The target is a cullin N-terminal domain-containing protein from Mesangiospermae.

Target sequence: MPKFIEWEEGWGCMEHGIEKLIWILEGLPEPQFTPEEYINLYTIICSQNGTHDYSQLLYDKYQEVFKNYIDESVLPSIRNKYNEFMLRELVKQWANHQVMNRWLSRFFNYLDRYFIARRSLPTLLEVGKNCFRDWVYKVVHEKVREAVYLLELVEPAAFGLSLYHIVFC

Starting minibinder sequence: SLFEELAVSAYVLKKKGYSKEEQRDMLYDPYEGYGAENLEELIDEAIEKLEDEEYDEYIYEKYLK

A model of the two together, with the target as the first chain:
């Protein structure tokens, strides 16, 4: 690898890694990250903070990754469903989102330590949680409330804790 | 093996110029998901073992060449 990585090349590598992560999360037959692959992605983020101060751009890109995935995959999978099936899909997508958020925060961990902490910004995990709240839950919340109401009439005990966490966080 | 994976990653960080302290900090989070109870000890051991030129060369030849 060349010692100098242009922003576009470095971010392109990161996008490729994120695509692989998404495929692994969705159960596609992708090889796991090798140690070299993982640490190289991690150090791309570190390098871009060391050479130029791309910290704000990387922070914005973290949110953009979630926005793109939510718009292209998460929302379409929820919007075509109703009632119990929609709630089950939402819970599944929330669980998947939390796994994705944990992995991405590991790749971008340098930002939490050196950019975010110094500026009293939300951590990357909190940013990812807010993305789901703002771009998934708030978009579908009317359908969620209606579905929960109907299920509380039929099955009041079974769904509350998981949906409660999403609704009231 | 987990230890050799740690050694490969430590090798890469060392060649990029990270100090041992930085390597310890950077290696914990990526490997925490493996569930090893002695992860911090394994990280320290991998970092120290790479000071042996023979082991350093072994990792390079086997995994990175």
């Amino acid at each position: 690898m060349p010692k100098f990585i242009e922003w576009e090349e470095g971010w392109g590598c990161m996008e490729h890694g994120i695509e692989k992560l998404i495929w692994i999360l969705e159960g596609l037959p992708e090889p796991q990250f090798t140690p070299e692959e993982y640490i190289n992605l991690y150090t791309i983020i570190c390098s871009q903070n060391g050479t130029h101060d791309y910290s704000q751009l990387l922070y914005d890109k973290y949110q953009e990754v979630f926005k793109n995935y939510i718009d292209e995959s998460v929302l379409p999978s929820i919007r075509n469903k109703y009632n119990e099936f929609m709630l089950r899909e939402l819970v599944k997508q929330w669980a998947n989102h939390q796994v994705m958020n944990r992995w991405l925060s590991r790749f971008f961990n340098y930002l939490d330590r050196y950019f975010i902490a110094r500026r009293s910004l939300p951590t990357l995990l909190e940013v990812g949680k807010n993305c789901f709240r703002d771009w998934v839950y708030k978009v579908v919340h009317e359908k969620v409330r209606e579905a929960v109401y109907l299920l509380e009439l039929v099955e009041p005990a079974a769904f509350g804790l998981s949906l409660y966490h999403i609704v009231f966080c | 093996s987990l230890f050799e994976e740690l050694a490969v990653s430590a090798y890469v960080l060392k060649k990029k110029g990270y100090s041992k302290e930085e390597q310890r900090d950077m290696l914990y989070d990526p490997y925490e998901g493996y569930g090893a109870e002695n992860l911090e000890e394994l990280i320290d051991e991998a970092i120290e073992k790479l000071e042996d030129e023979e082991y350093d060369e072994y990792i390079y030849e086997k995994y990175l060449k």

All structures and binding effects described here are computed predictions; none come from measurements.

The predicted effect of G33D on binding is null, so the starting design remains the template, the best design so far and the one each variant is built on. G33, in the binder's second helix, only grazes the target's R106. Aspartate forms salt bridges with the target's R102 and R106, while binder D25 loses its backbone hydrogen bond to target R113. The gain and loss may cancel, and exposed salt bridges are often worth little because water already solvates both charges well.

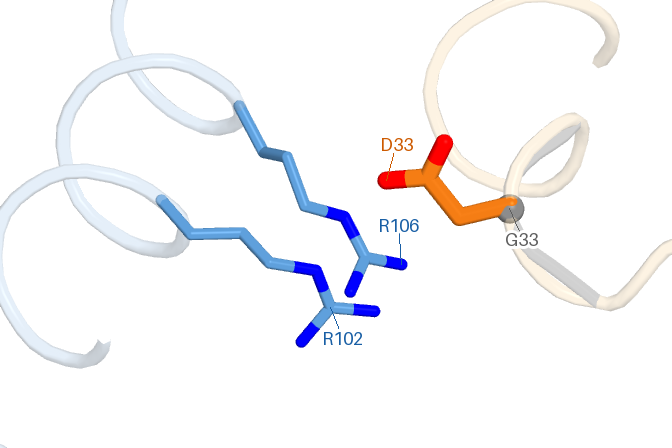
G33D beside the target's R102 and R106, with the old binder laid onto the new pose, the old residue in gray, the new one in orange and target residues in blue. Each close-up shows one of several predicted models, with close polar atoms joined by dashes; only those that persist from model to model count as bonds in the text.

For the L13V variant, predicted affinity stays level with the template, which is kept. L13 lies in the binder's first helix and rests against the target's I39. Valine is shorter but still hydrophobic, which may be enough here, although the variant's pose is too uncertain to say whether the contact survives.

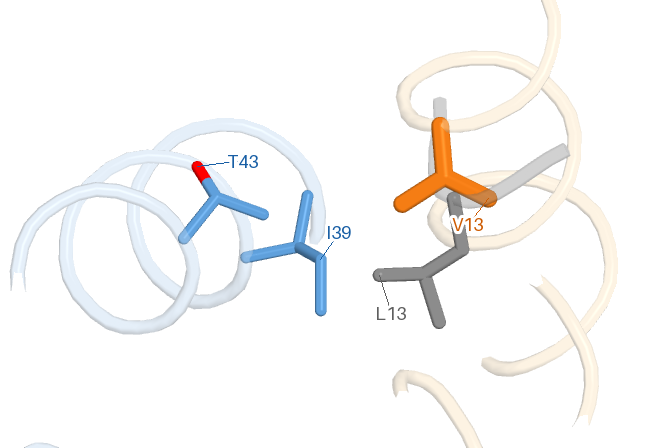
L13V near the target's I39 and T43.

With L64Q, binding drops in the model, and the mutation is discarded. L64, near the end of the binder's fourth helix, lies against the target's E36. Glutamate has a nonpolar stem that leucine can cover, and a polar glutamine may do this less well. No reliable pose is available to check that reading.

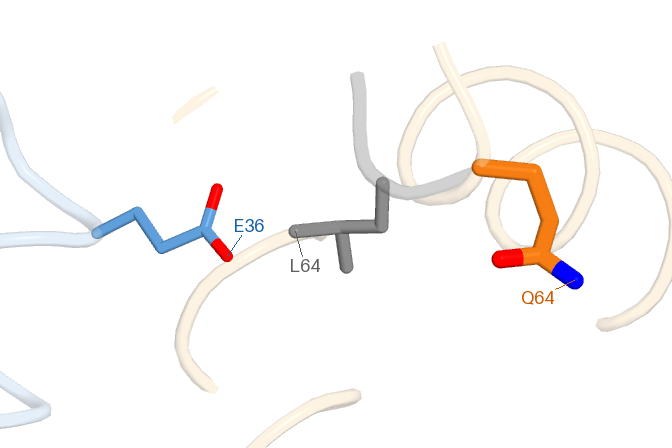
L64Q near the target's E36.

D29W leaves the binder's predicted hold neither tighter nor looser, and the template stands. In the second helix, D29 touches and hydrogen-bonds to the target's N109 and forms a salt bridge with its R113. Tryptophan gives up the polar bonds but lies against both residues. Its broad ring plausibly recovers in surface contact what is lost with the charge.

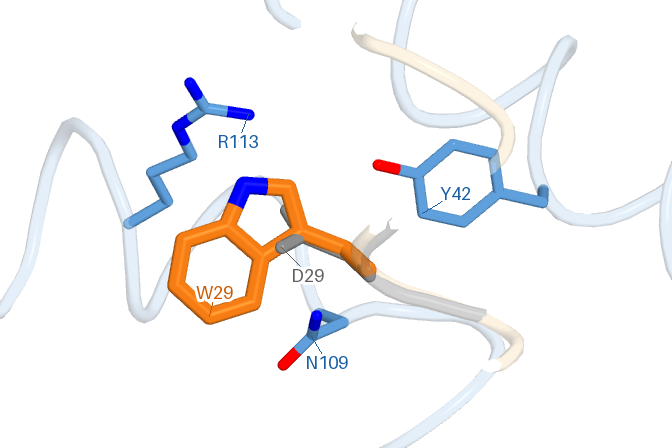
D29W with the target's Y42, N109 and R113, the old binder laid onto the new pose.

The binder bearing P30A is predicted to outperform the template by a wide margin, and it becomes the new template. P30, in the second helix, sits against the target's Y38. Alanine keeps that contact, adds a backbone hydrogen bond to Y38 and reaches the target's Y42. Next door, binder D29 now touches and hydrogen-bonds to Y42 and gains a backbone hydrogen bond to target N109, although binder D25 loses its bond to target R113.

Proline constrains the backbone and lacks the amide hydrogen that a regular helix uses. Replacing it with a small, helix-friendly residue probably lets this stretch settle closer to the target's tyrosines, which would explain why the neighboring residue benefits too.

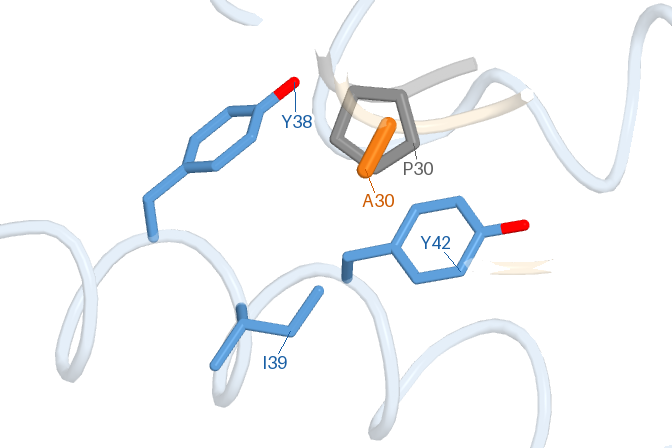
P30A with the target's Y38, I39 and Y42, the old binder laid onto the new pose.

The computed effect of A30F on binding is strongly unfavorable, so alanine stays. Phenylalanine touches more of the target, spanning Y38, I39, Y42 and R106, but the backbone hydrogen bond to Y38 disappears. Binder D29 leaves target Y42 and bonds to Y114 instead, and binder K16 trades its hydrogen bond to target N40 for contact with T43. The large ring seems to prop the helix out of its close fit, a reminder that touching more residues need not mean fitting better.

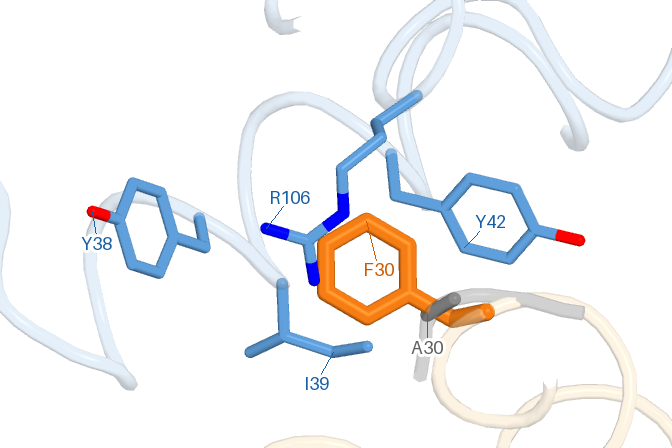
A30F among the target's Y38, I39, Y42 and R106.

For the D29I variant, predicted affinity falls sharply, and the template is unchanged. In this template, D29 hydrogen-bonds to the target's Y42, pairs with R113 and bonds through its backbone to N109. An isoleucine side chain can make neither a hydrogen bond nor a salt bridge. The pose is uncertain, and since tryptophan was tolerated on the starting design, loss of the charge alone is an incomplete explanation.

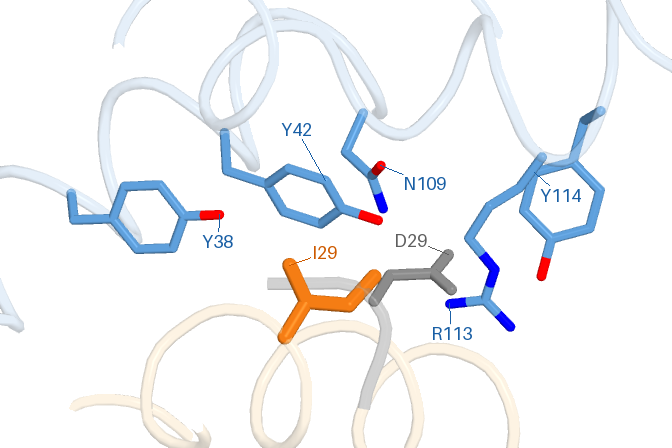
D29I near the target's Y38, Y42, N109, R113 and Y114.

With V8K, modelled binding drops steeply, and valine is retained. V8, in the first helix, nestles against the target's P35 and E36. One might expect lysine to pair with that glutamate, but the variant yields no dependable pose. The likely problem is that a long, charged chain replaces a compact nonpolar one where the two surfaces meet closely.

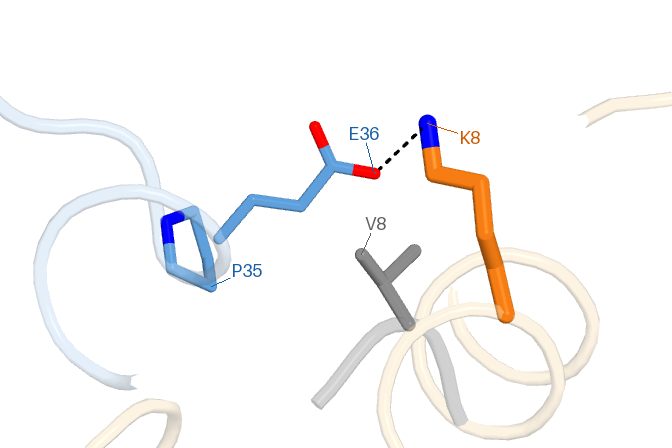
V8K near the target's P35 and E36.

E5K makes the predicted hold neither tighter nor looser and is not carried forward. E5 sits a turn earlier in the first helix and leans on the target's P35, as does the lysine that replaces it. Since reversing the charge matters so little, the contact probably comes from the carbon stem that both side chains share.

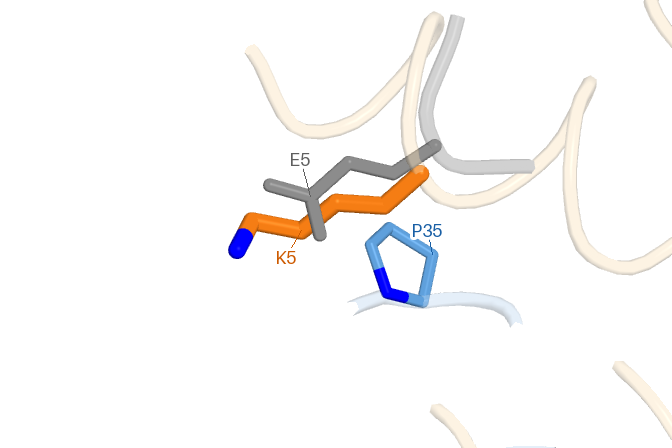
E5K beside the target's P35.

The binder bearing K16P is predicted to underperform the template badly and is dropped. K16, toward the end of the first helix, hydrogen-bonds to the target's N40. Proline cannot supply that bond and touches the target's M1 instead. It may also distort the end of the helix, and this variant cannot separate the two costs.

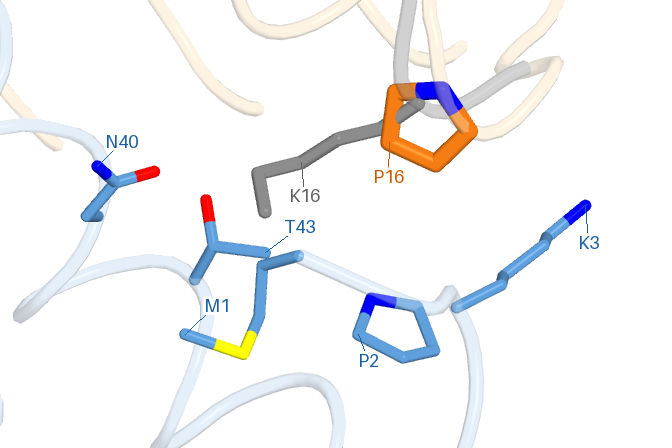
K16P with the target's M1, P2, K3, N40 and T43.

The predicted effect of Y31P is strongly unfavorable, so tyrosine stays. Y31, in the second helix, lies against the target's Y38. Proline still touches Y38 and adds the target's W103, while binder Y18 picks up target T43. However, binder V8 loses target E36, binder M26 loses target T43, and binder D29 loses its backbone bond to target N109. Such scattered changes suggest that proline disturbs the helix and shifts how the whole binder sits.

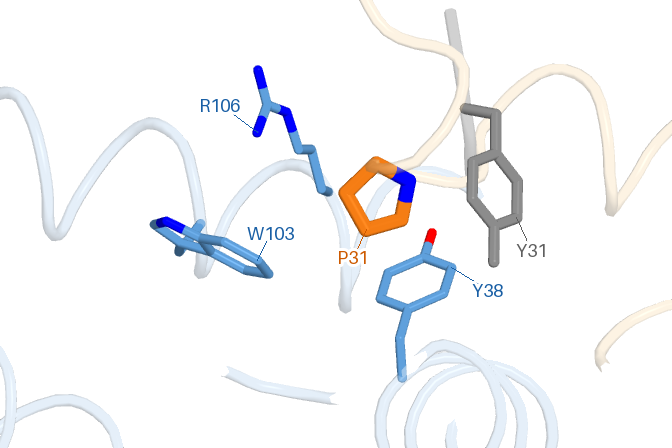
Y31P with the target's Y38, W103 and R106, the old binder laid onto the new pose.

For the M26H variant, predicted affinity rises, and it becomes the template, carrying P30A with it. M26, in the second helix, contacts the target's Y42, T43 and C46. Histidine keeps Y42 and C46, adds a hydrogen bond to Y42 and reaches the target's Y110, while binder K16 takes up contact with T43. A ring with polar nitrogens seems well suited to this tyrosine-lined patch, since it offers both a flat surface and a partner for a hydroxyl group.

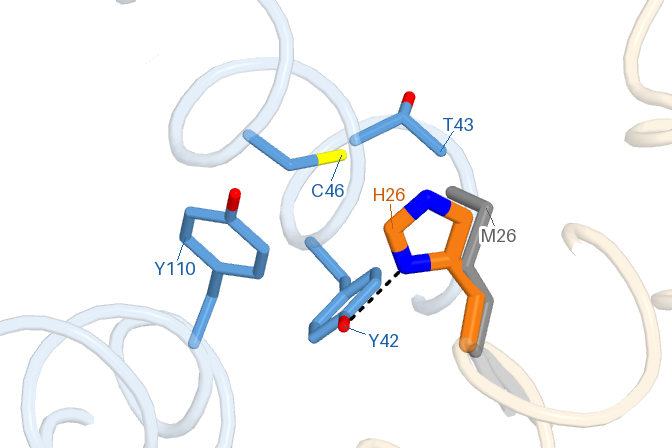
M26H among the target's Y42, T43, C46 and Y110.

When G33D is made on this template, binding holds steady in the model, and glycine stays. Aspartate again turns a glancing contact with the target's R106 into a salt bridge, but the neighboring binder E32 loses its hydrogen bond to target N109. In both settings, the new charge pair comes with a lost bond elsewhere, which may be why it brings no net benefit.

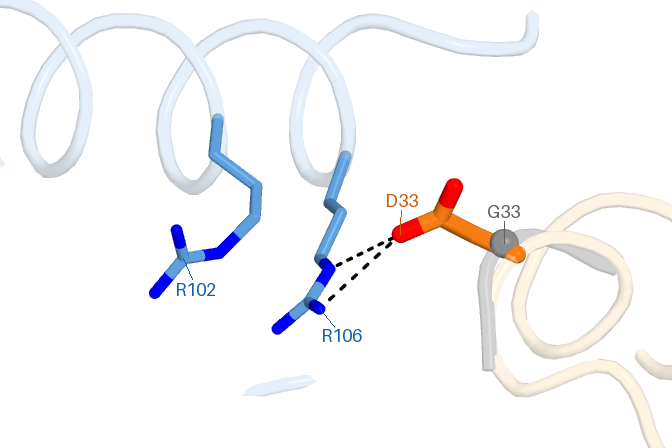
G33D beside the target's R102 and R106.

E5Y leaves the computed hold on the target about the same and is not adopted. Tyrosine rests on the target's P35 just as glutamate does. Farther away, binder Y34 gains contact with the target's Y38 and R106, while binder A30 loses its packing against Y38. With acidic, basic and aromatic residues all performing alike, position 5 looks like a forgiving edge of the interface.

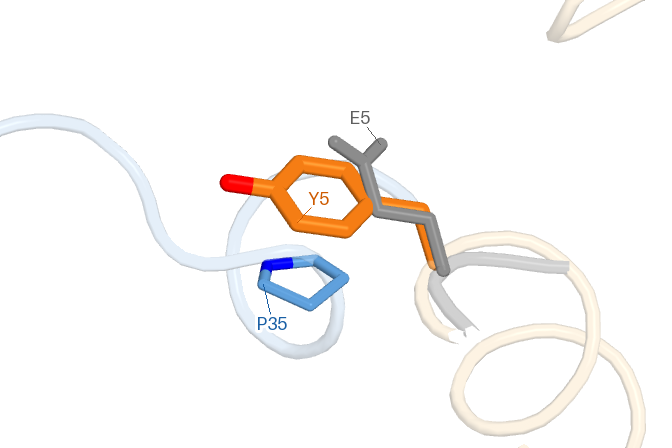
E5Y beside the target's P35.

The binder bearing D29I, now alongside H26 and A30, is predicted to outperform the template and replaces it. Here D29 hydrogen-bonds to the target's Y42, N109 and the backbone of Y110, and pairs with R113. Isoleucine surrenders those side-chain bonds, keeps the backbone bond to N109, and fits among the target's Y42, N109, Y110, R113 and Y114. Binder Y34 also gains contact with target R106.

The same mutation was strongly unfavorable earlier, and the two templates differ only by M26H. One reading is that H26, about a helical turn away, now satisfies the hydroxyl of target Y42 and steadies the helix. Aspartate would then be dispensable, leaving isoleucine free to bury itself against the aromatic rings. A verdict on a mutation holds only for the background in which it was tried.

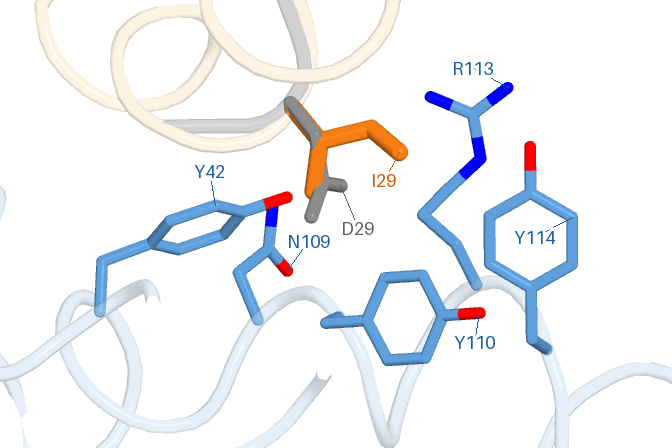
D29I among the target's Y42, N109, Y110, R113 and Y114.

The predicted effect of Y63W on binding is strongly unfavorable, and the template is kept. Y63, in the fourth helix, only brushes the target's E36, and tryptophan makes no consistent contact with the target. So small a change in contacts does not explain so large a loss. The bigger ring might upset the binder's own packing or the neighboring L64, but that is conjecture.

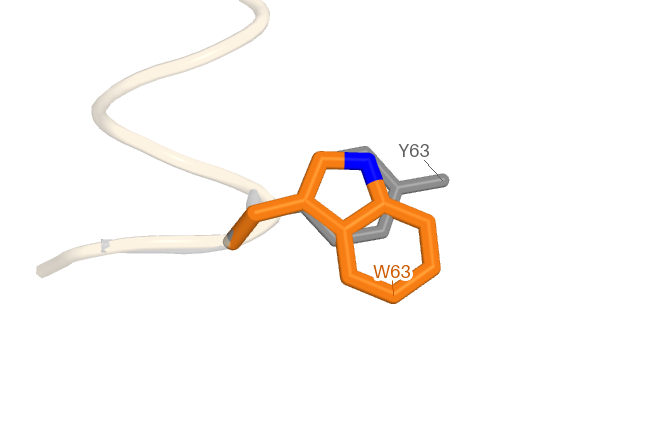
Y63W, with the old binder laid onto the new pose and no target residue close enough to be drawn.

For the E22M variant, predicted affinity stays level, so glutamate remains. E22, early in the second helix, hardly reaches the target's P2, whereas methionine settles against it. That proline lies in a loop at the start of the target chain, which is probably too mobile or exposed to reward extra nonpolar contact.

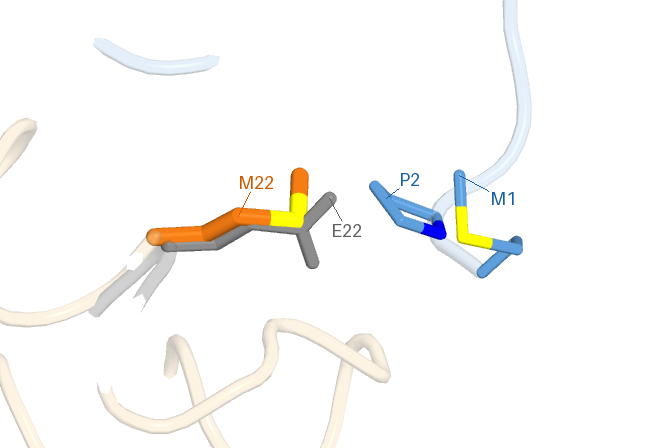
E22M near the target's M1 and P2.

With L13K, binding drops sharply in the model, and leucine stays. L13 still covers the target's I39, and the lysine variant cannot be placed with confidence. Valine was tolerated here on the starting design, so the position appears to care more about nonpolar character than exact size. A charge held against isoleucine would shed water without gaining a partner.

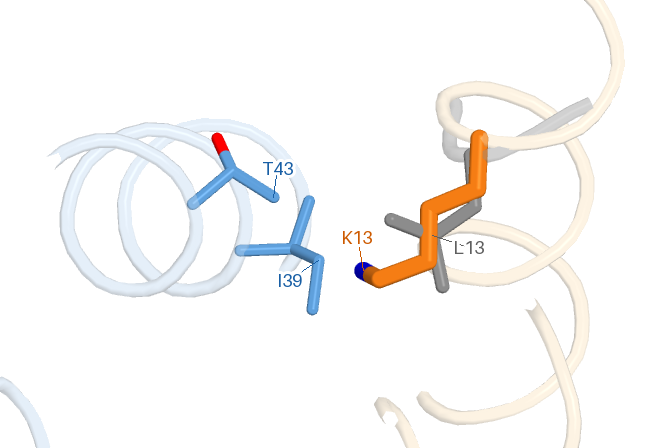
L13K near the target's I39 and T43, the variant laid onto the earlier design's pose.

E32Q makes the predicted hold much looser and is rejected. E32, in the second helix, hydrogen-bonds to the target's N109 and forms a salt bridge with its R113. Glutamine has almost the same shape but no charge, and it only skims both residues, which points to the charge as the important feature. With isoleucine at position 29, E32 supplies the remaining salt bridge to R113, which may make it especially hard to spare.

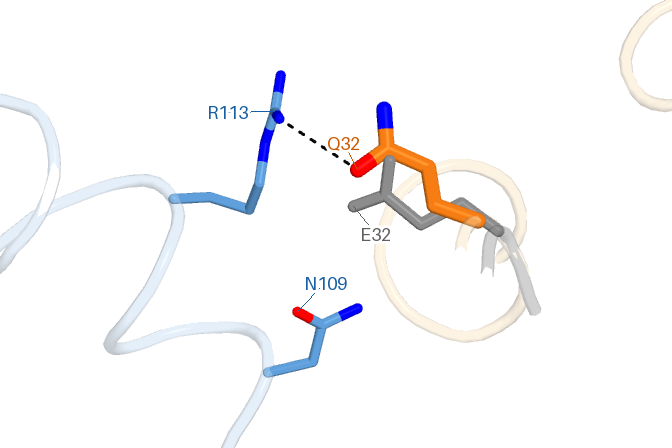
E32Q near the target's N109 and R113.

The best design overall carries M26H, D29I and P30A, all in the second helix. It is predicted to bind far better than the starting design, and its interface is modelled with confidence.

Final sequence: SLFEELAVSAYVLKKKGYSKEEQRDHLYIAYEGYGAENLEELIDEAIEKLEDEEYDEYIYEKYLK

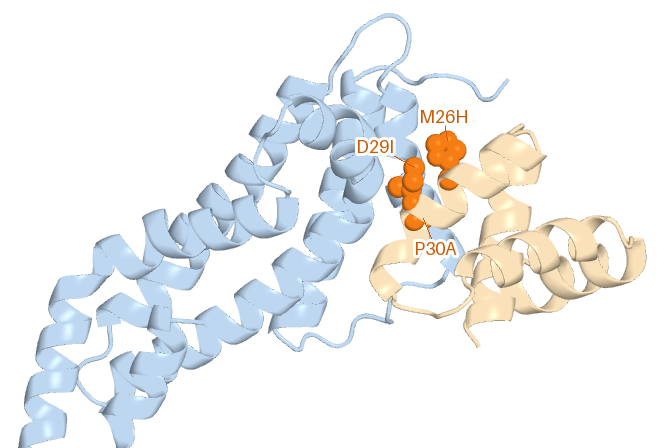
The whole final complex, with the target in pale blue, the binder in pale orange and the side chains that differ from the start as orange spheres.

The predictions favor a binder whose second helix fits closely against the target's tyrosines. Binder position 30 does best with a small alanine beside target Y38 and Y42, and position 26 with a histidine that both covers and hydrogen-bonds to Y42. With those in place, position 29 favors isoleucine against the target's Y42, Y110 and Y114, while a negative charge at position 32 engages its N109 and R113. Binder Y31 is worth keeping against target Y38.

On the first helix, the predictions favor nonpolar residues at binder positions 8 and 13, facing the target's P35 and I39, with binder S9 and V12 also covering I39 and K16 bonding to target N40. On the fourth helix, they favor keeping Y63 and L64 near target E36. The changes tried at binder positions 5, 22 and 33 offer no predicted gain. The things to avoid are proline at 16, 30 or 31, a bulky ring at 30, lysine at 8 or 13, tryptophan at 63, glutamine at 64 and loss of the charge at 32.